Engineer: The target is formamidopyrimidine-DNA glycosylase from Bacteroidota.

Target sequence: MPEGPSIVILKEAVQQFSGQNIIDVSGNSSIDILRLKNKTILEFKSWGKHFLICFDDFTVKIHMLMFGTYLINEKKETIPRLRLVFTNGEINFYTCSIKILEGDINLYYNWEEDVMSENWNPEKAKKSLDKIPNKMICDALLEQDIFSGVGNIIKNEVLYRCKIHPESLVGKIPLEDIQKLIDESVIYSFQFLDWKKKYELKKHWLAHTKKKMCSL

Starting minibinder: SKYDKAIEIFKDIYLKTDDPEIKAKALQAAVESLAKKNGITIDELLVKYKKGGGGDLDDMDPEEINEVYRRLVRRMGFDEEEIDKIIEENN

Predicted complex (target, then binder):
């Protein structure tokens, strides 16, 4: 399942379409996809595991689920959930959940909760943890209203690096270890982002080489 | 069938690698093989295992997602110990 860094990669990969007009739409999503036709994308945003396509008075939210994928200027033989066509290319989304959020996107999300946001607030995270002293830290790290974008991969590495047993109760963990955990959630999320970017570049090169060697 | 053989290969890759990206690709390839075995798309396969059956991916709530994945992974032939670990690792 994509964690926050994977959604940030998606957001960065589609920046060329920010400010662009959608000239055509297709797909088998249950939303009214025709609302998107001839609309200009104001910006792309991410909150945790949510990918957001922002328009004037609504936002399209995409959750990639466990097996979701996207292709830029490429398509699979299967019908995408949503296909967006621009003068400078296209984006195709597969195996994902799509919803429309009406109105101001800031009413749906608190950007201080996303560990990769420039608005991330570690003091808010500390206060939130103080409210759940009897919860296991492994479960608290997965709370998207505290550590948005942290999934099991990031959680496991953060706990390992901080030397905190996953079943430790939040209220029993020393303050200095809580602070280290909060800091490491950010640090590792960005290190994981960098690793995924390098892997994605290598994957594209290897896929090209594999096709050439197989001589289809 | 050739799809059953493919599923077993990808399951073996998933269980033996420690690279998260290879794990994700192997699991996805196993799911794609299962969908092909059933003559349907992945999207149709996921909806099939949704509680009550039918509906749309857009209607899945968070609690349903994990149960669908558990049922799907079970259909691919992972044992119960492996299923619990897979759901944990892919939350």
């Amino acid at each position: 399942m994509p964690e926050g860094p994977s959604i940030v990669i998606l957001k960065e990969a589609v920046q060329q379409f920010s400010g662009q007009n959608i000239i055509d739409v297709s797909g088998n999503s249950s939303i009214d996809i025709l609302r998107l036709k001839n609309k200009t994308i104001l910006e792309f945003k991410s909150w945790g595991k949510h990918f957001l396509i922002c328009f004037d008075d609504f936002t399209v939210k995409i959750h990639m689920l466990m097996f979701g994928t996207y292709l830029i200027n490429e398509k699979k033989e299967t019908i995408p959930r949503l296909r967006l066509v621009f003068t400078n290319g296209e984006i195709n989304f597969y195996t994902c959940s799509i919803k429309i959020l009406e109105g101001d996107i800031n009413l749906y999300y608190n950007w201080e909760e996303d560990v990769m946001s420039e608005n991330w607030n570690p003091e808010k995270a500390k206060k939130s943890l103080d409210k759940i002293p009897n919860k296991m830290i492994c479960d608290a790290l997965l709370e998207q209203d505290i550590f948005s974008g942290v999934g099991n991969i990031i959680k496991n590495e953060v706990l390992y690096r901080c030397k905190i047993h996953p079943e430790s109760l939040v209220g029993k963990i020393p303050l200095e270890d809580i602070q280290k955990l909060i800091d490491e959630s950010v640090i590792y999320s960005f290190q994981f982002l960098d690793w995924k970017k390098k892997y994605e570049l290598k994957k594209h090169w290897l896929a090209h080489t594999k096709k050439k060697m197989c001589s289809l | 069938s050739k799809y059953d053989k493919a599923i077993e290969i990808f399951k073996d890759i998933y269980l033996k690698t420690d690279d998260p990206e290879i794990k994700a690709k192997a699991l996805q390839a196993a799911v794609e093989s299962l969908a092909k075995k059933n003559g349907i798309t992945i999207d149709e396969l996921l909806v099939k295992y949704k509680k009550g059956g039918g509906g749309d991916l857009d209607d899945m709530d968070p609690e349903e997602i994990n149960e669908v994945y558990r049922r799907l992974v079970r259909r691919m032939g992972f044992d119960e110990e492996e299923i619990d670990k897979i759901i944990e690792e892919n939350n």

Analyst: All structures and binding effects here are predictions, not measurements, and may be mistaken.

Engineer: What does Q28N do to the starting binder?

Analyst: The modelled interaction gets weaker. Gln28, in helix 2, only grazes the target, while the shorter Asn28 rests against target Phe67. Elsewhere, binder Glu21 loses its packing on target Tyr199, but the contacts don't clearly explain the loss.

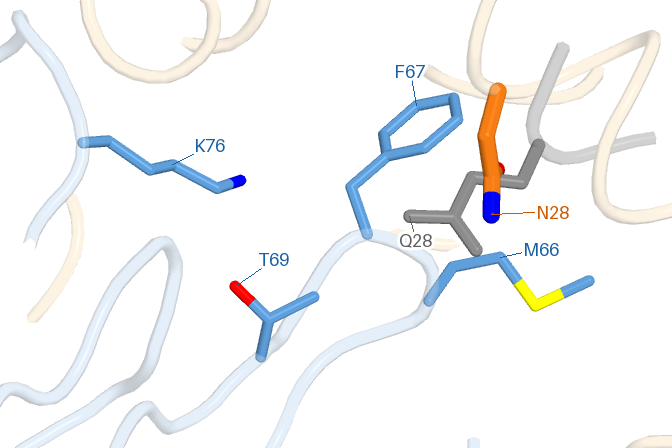
Q28N, with the old side chain gray, the new one orange, and target Met66, Phe67, Thr69 and Lys76 blue. Here and below, any dashes link polar atoms that lie close in one sampled model; the description keeps to bonds found in a majority of the models.

Engineer: How about E21V/Y69W?

Analyst: Predicted binding is about the same. Val21 gives up a salt bridge to target Lys196. In helix 4, Trp69 loses the tyrosine's hydrogen bond to the target's Met66 backbone but still covers Met66 and Phe67, so another large aromatic ring may serve there.

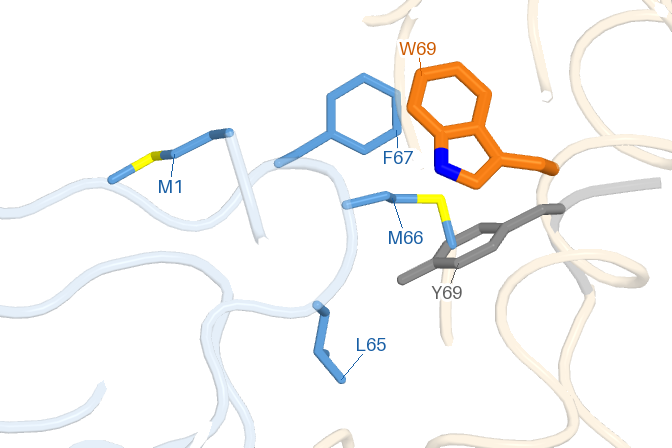
Y69W beside target Leu65, Met66 and Phe67.

Engineer: And E88H/N91L, at the binder's C-terminus?

Analyst: That is a predicted loss. His88 adds a hydrogen bond to target Lys155, and the Leu91 backbone adds one to target Lys49, but both positions stop packing against target Asn152. Either mutation could be responsible.

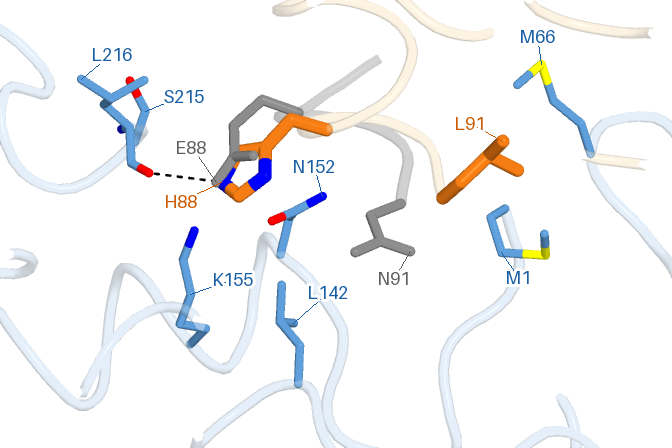
E88H/N91L near target Leu142, Asn152 and Lys155.

Engineer: What happens with V73F?

Analyst: The modelled interface improves, and this mutant becomes the current lead. Val73, in helix 4, has no lasting contact with the target, whereas Phe73 reaches target Met66 and Phe67. The larger ring probably buries more of these two hydrophobic side chains.

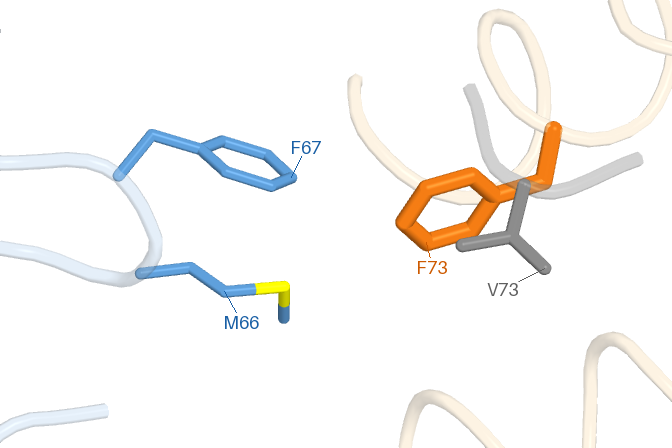
V73F with target Met66 and Phe67.

Engineer: On that lead, what does K25I/Q28L do?

Analyst: It leaves predicted binding essentially unchanged. In helix 2, neither lysine nor isoleucine at 25 holds a target contact, and Leu28 lies against target Phe67 as Gln28 does in the current lead. The added hydrophobicity seems to find nothing new to cover.

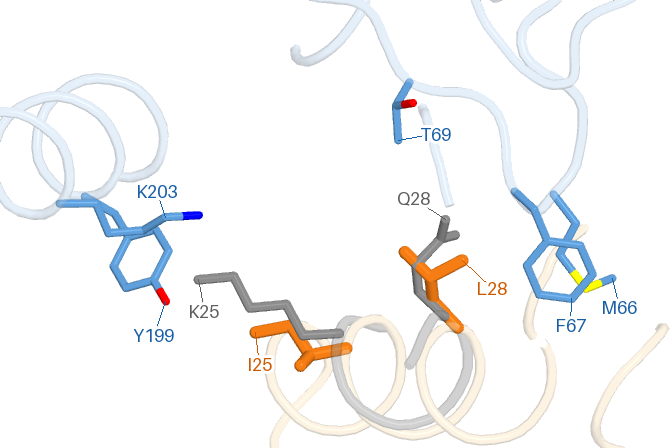
K25I/Q28L with target Phe67, Tyr199 and Lys203.

Engineer: What about L72V/N90Y?

Analyst: The modelled interaction holds level. Binder Leu72 only brushes target Phe67, so shortening it probably sacrifices little. In helix 5, Tyr90 keeps the asparagine's packing on target Met66 and adds target Met1, with no net benefit for the pair.

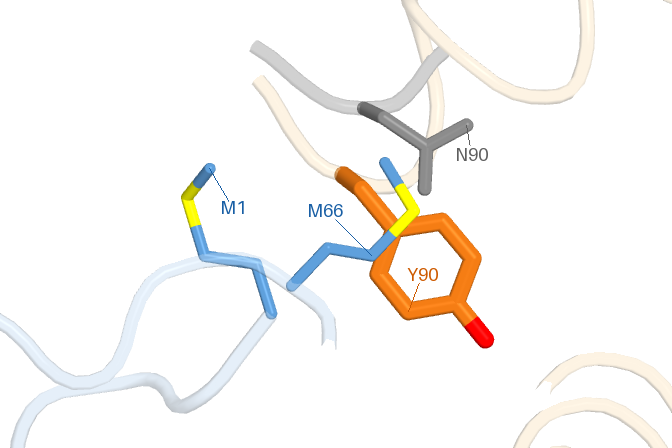
N90Y beside target Met1 and Met66.

Engineer: How does L27F/D59Q fare?

Analyst: It is expected to hurt. In helix 2, Phe27 touches target Met66 as well as the leucine's partner, Phe67. Loop position 59 is peripheral either way, though it loses a negative charge near target Lys99, and binder Asp56 loses a hydrogen bond to target Ser30. The cost could lie in that loop or in the bulkier ring.

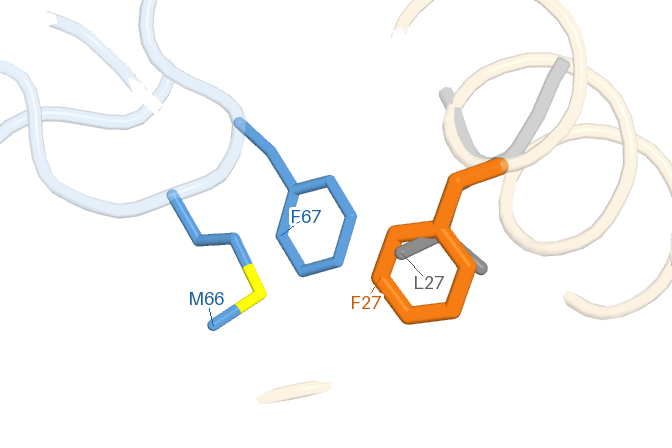
L27F with target Met66 and Phe67.

Engineer: And D56L/Y69T/F73M?

Analyst: The modelled interface deteriorates, and the binder shifts on the target. Leu56 cannot make the aspartate's hydrogen bonds to target Ser30. Binder Thr69 loses target Phe67 and the bond to the Met66 backbone, while Met73 holds neither residue. Removing both rings plausibly uncovers that patch, though the loop mutation may contribute.

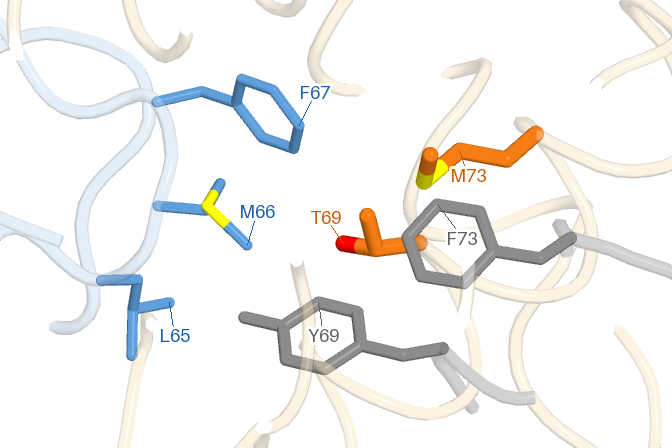
Y69T/F73M with target Leu65, Met66 and Phe67.

Engineer: What comes of D56N/N91Q?

Analyst: A predicted gain, so both mutations join V73F in the current lead. Asn56 trades hydrogen bonds with target Ser30 for packing there and a hydrogen bond to target Arg81. Gln91 keeps the backbone pairing with target Asn152 and adds a bond from its backbone to target Lys49. Neither mutation can be credited separately.

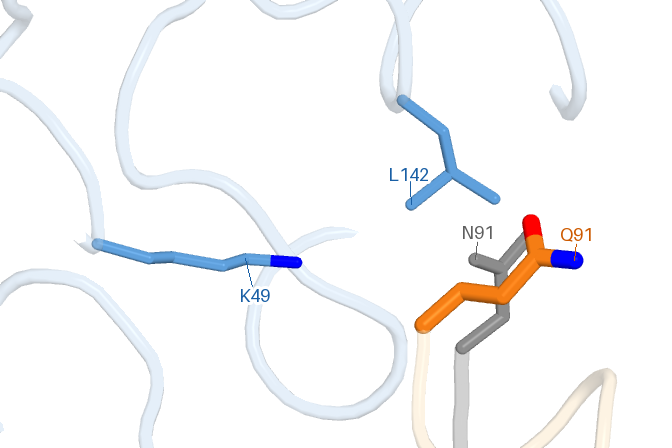
N91Q near target Lys49 and Leu142.

Engineer: What does L57D do?

Analyst: It is predicted to diminish binding sharply. Leu57, in the binder's loop, lies against target Arg81 and Thr95, and Asp57 holds on to neither. Binder Asp43 also loses its hydrogen bond to Thr95. Despite the arginine's positive charge, this spot appears to favor nonpolar packing over a short carboxylate.

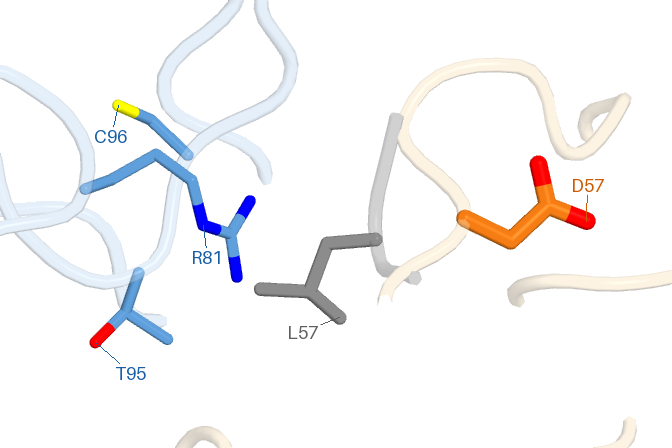
L57D with target Arg81, Thr95 and Cys96.

Engineer: How about D58H/E89Q?

Analyst: The modelled interaction gets much weaker, and the binder moves. Its Asp58 forms a salt bridge with target Arg81 and hydrogen bonds with target Ser29, Ser30 and the backbones of Ser30 and Ile98. His58 merely leans on Arg81. Gln89 gains packing on target Asn152, so the lost polar network is the likelier cause.

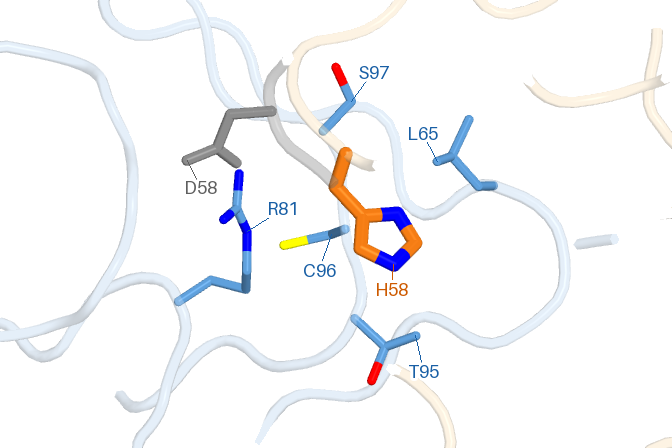
D58H, with the old binder laid onto the new pose, near target Arg81, Thr95 and Ser97.

Engineer: And Y49L/I65L/K85R?

Analyst: This mutant is predicted to boost binding, and all three mutations pass into the current lead. In helix 4, binder Leu65 meets the target's own Leu65, where the preceding lead's isoleucine has no stable contact. Target Phe67 gains binder Leu72 and loses binder Leu46. Binder positions 49 and 85 stay off the target, so a better fit at 65 is plausible, though not isolated.

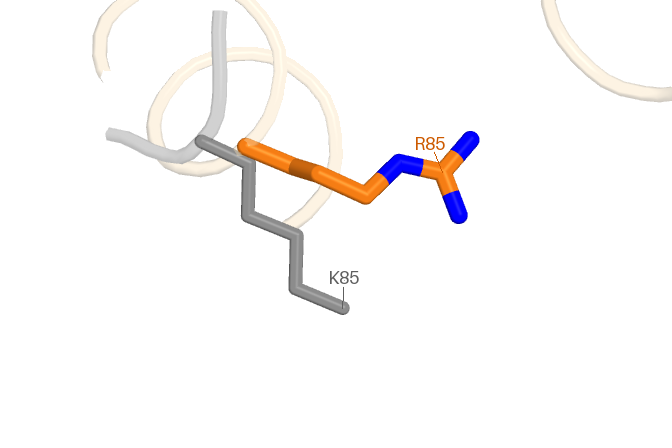
K85R, with no target residue near enough to be drawn.

Engineer: What is the effect of L57Q?

Analyst: It is expected to hurt. Gln57 packs against target Leu65 and Thr95 and hydrogen-bonds to the Thr95 backbone, but gives up the leucine's contact with target Arg81. The bond from binder Asp43 to Thr95 goes too. A neutral polar side chain apparently replaces leucine only in part.

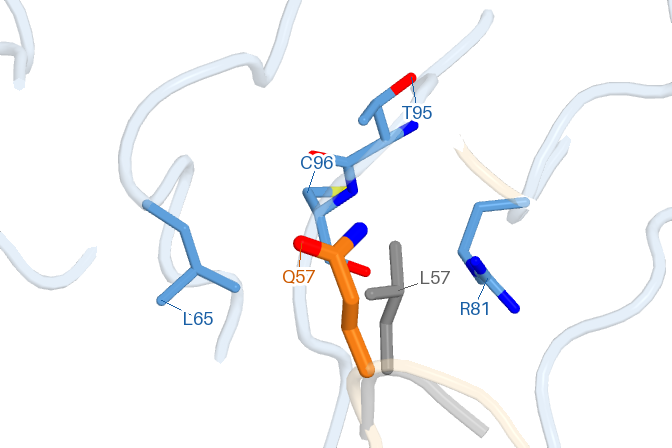
L57Q among target Leu65, Arg81, Thr95 and Cys96.

Engineer: What about D43I/D58E?

Analyst: The modelled interface deteriorates. Ile43, in helix 3, packs against target Arg81 and Thr95 but loses the hydrogen bond to Thr95. Glu58 keeps the Arg81 salt bridge and the bond to the target's Ile98 backbone, yet loses target Ser29 and Ser30. Binder Leu57 also loses its packing. Charge alone may not suffice at 58, though Ile43 could share the blame.

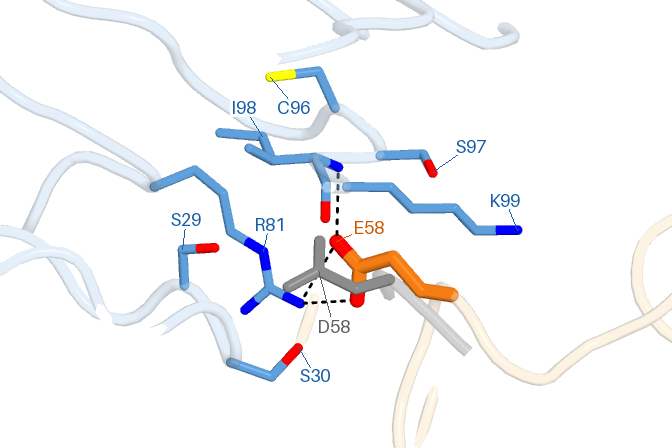
D58E with target Ser29, Ser30, Arg81 and Ile98.

Engineer: How does Q28N/E88M fare?

Analyst: There is no appreciable predicted change. Asn28 loosens the glutamine's contact with target Phe67, and binder position 88 only skims target Asn152 and Lys155 with either side chain. Q28N alone is a predicted loss in the starting design, so its effect may depend on its surroundings.

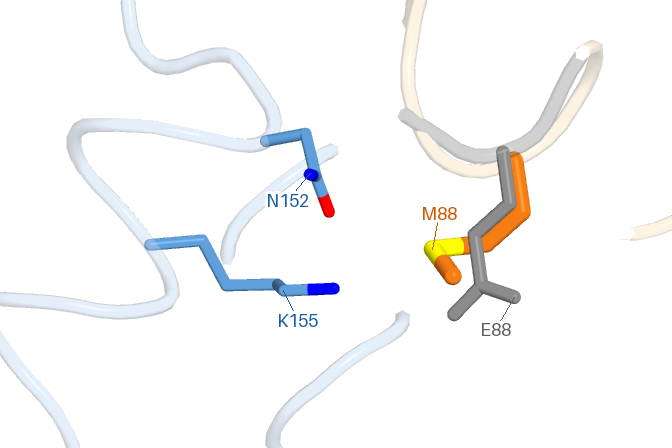
E88M near target Asn152 and Lys155.

Engineer: And L27M/N56D/L57K?

Analyst: That brings a large predicted loss. Met27 still touches target Phe67, and Asp56 gains bonds to target Ser30 and Arg81. Lys57 reaches the backbones of target Thr95 and Cys96, but replaces the leucine's packing with a positive charge beside Arg81. Binder Asp58 also loses part of its serine network. Repulsion and a disturbed loop are likely reasons.

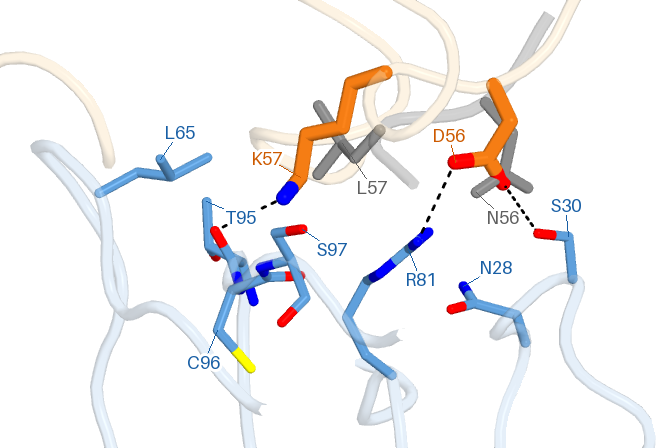
N56D/L57K with target Ser30, Arg81, Thr95 and Cys96.

Engineer: What does N90Y do by itself?

Analyst: The modelled interaction gets weaker. In the current lead, Asn90 hydrogen-bonds to the backbone of target Met1 and touches target Met66. Tyr90 packs against both but forfeits the bond. The earlier lead lacks that bond, which may explain why L72V/N90Y is neutral there.

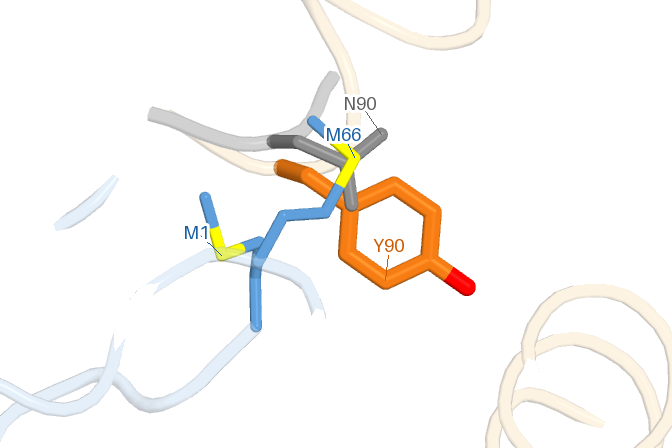
N90Y with target Met1 and Met66.

Engineer: How about D58L/E88T?

Analyst: It is predicted to diminish binding greatly, and the binder changes position. Leu58 has no polar group to sustain the aspartate's network and scarcely reaches target Arg81, while binder Leu57 comes away from target Thr95. Binder position 88 is marginal before and after, which points to 58 as the main cause.

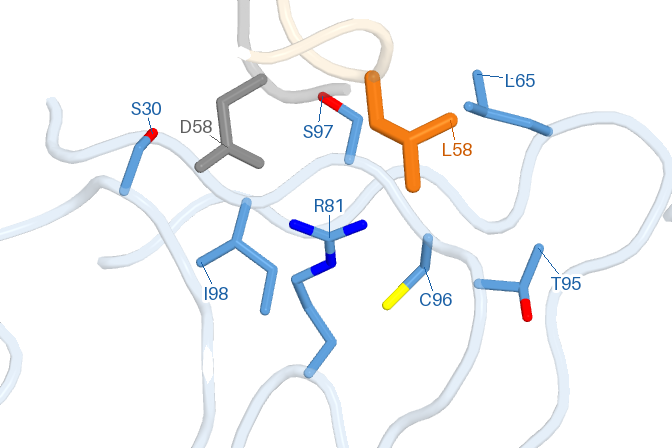
D58L near target Ser30, Arg81, Thr95 and Ile98.

Engineer: Which design comes out best overall?

Analyst: The one carrying Y49L/D56N/I65L/V73F/K85R/N91Q. Its modelled interaction is far stronger than the starting design's, and its interface is predicted with confidence.

Final sequence: SKYDKAIEIFKDIYLKTDDPEIKAKALQAAVESLAKKNGITIDELLVKLKKGGGGNLDDMDPEELNEVYRRLFRRMGFDEEEIDRIIEENQ

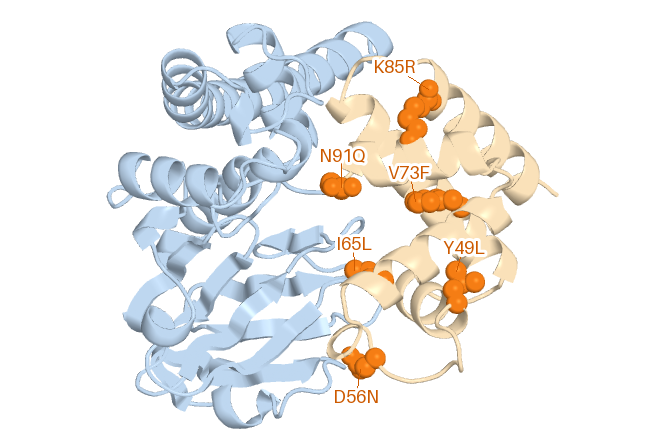
The whole final complex, with the target pale blue, the binder pale orange and the side chains that differ from the start as orange spheres.

Engineer: So what does this target want from a binder?

Analyst: The predictions favor hydrophobic cover over target Leu65, Met66 and Phe67. The binder supplies it with aromatic rings at 69 and 73, supported by Leu27, Val31, Leu65 and Leu72. Phe73 is the one predicted gain traced to a single mutation.

They also favor a loop with leucine at 57, against target Arg81 and Thr95, and aspartate at 58, whose short acidic side chain links target Ser29, Ser30, Arg81 and Ile98. At the edges, they favor keeping binder Asp43 and Asn90 for their hydrogen bonds, along with the Asn56 and Gln91 pair.

The changes to avoid, by these predictions, are a charged or polar residue at binder position 57, a longer or uncharged one at 58, and removal of both rings at 69 and 73, though the latter two lessons come from combined mutations. Extra hydrophobicity at binder positions 25, 28 and 88 shows no predicted benefit in the combinations tried.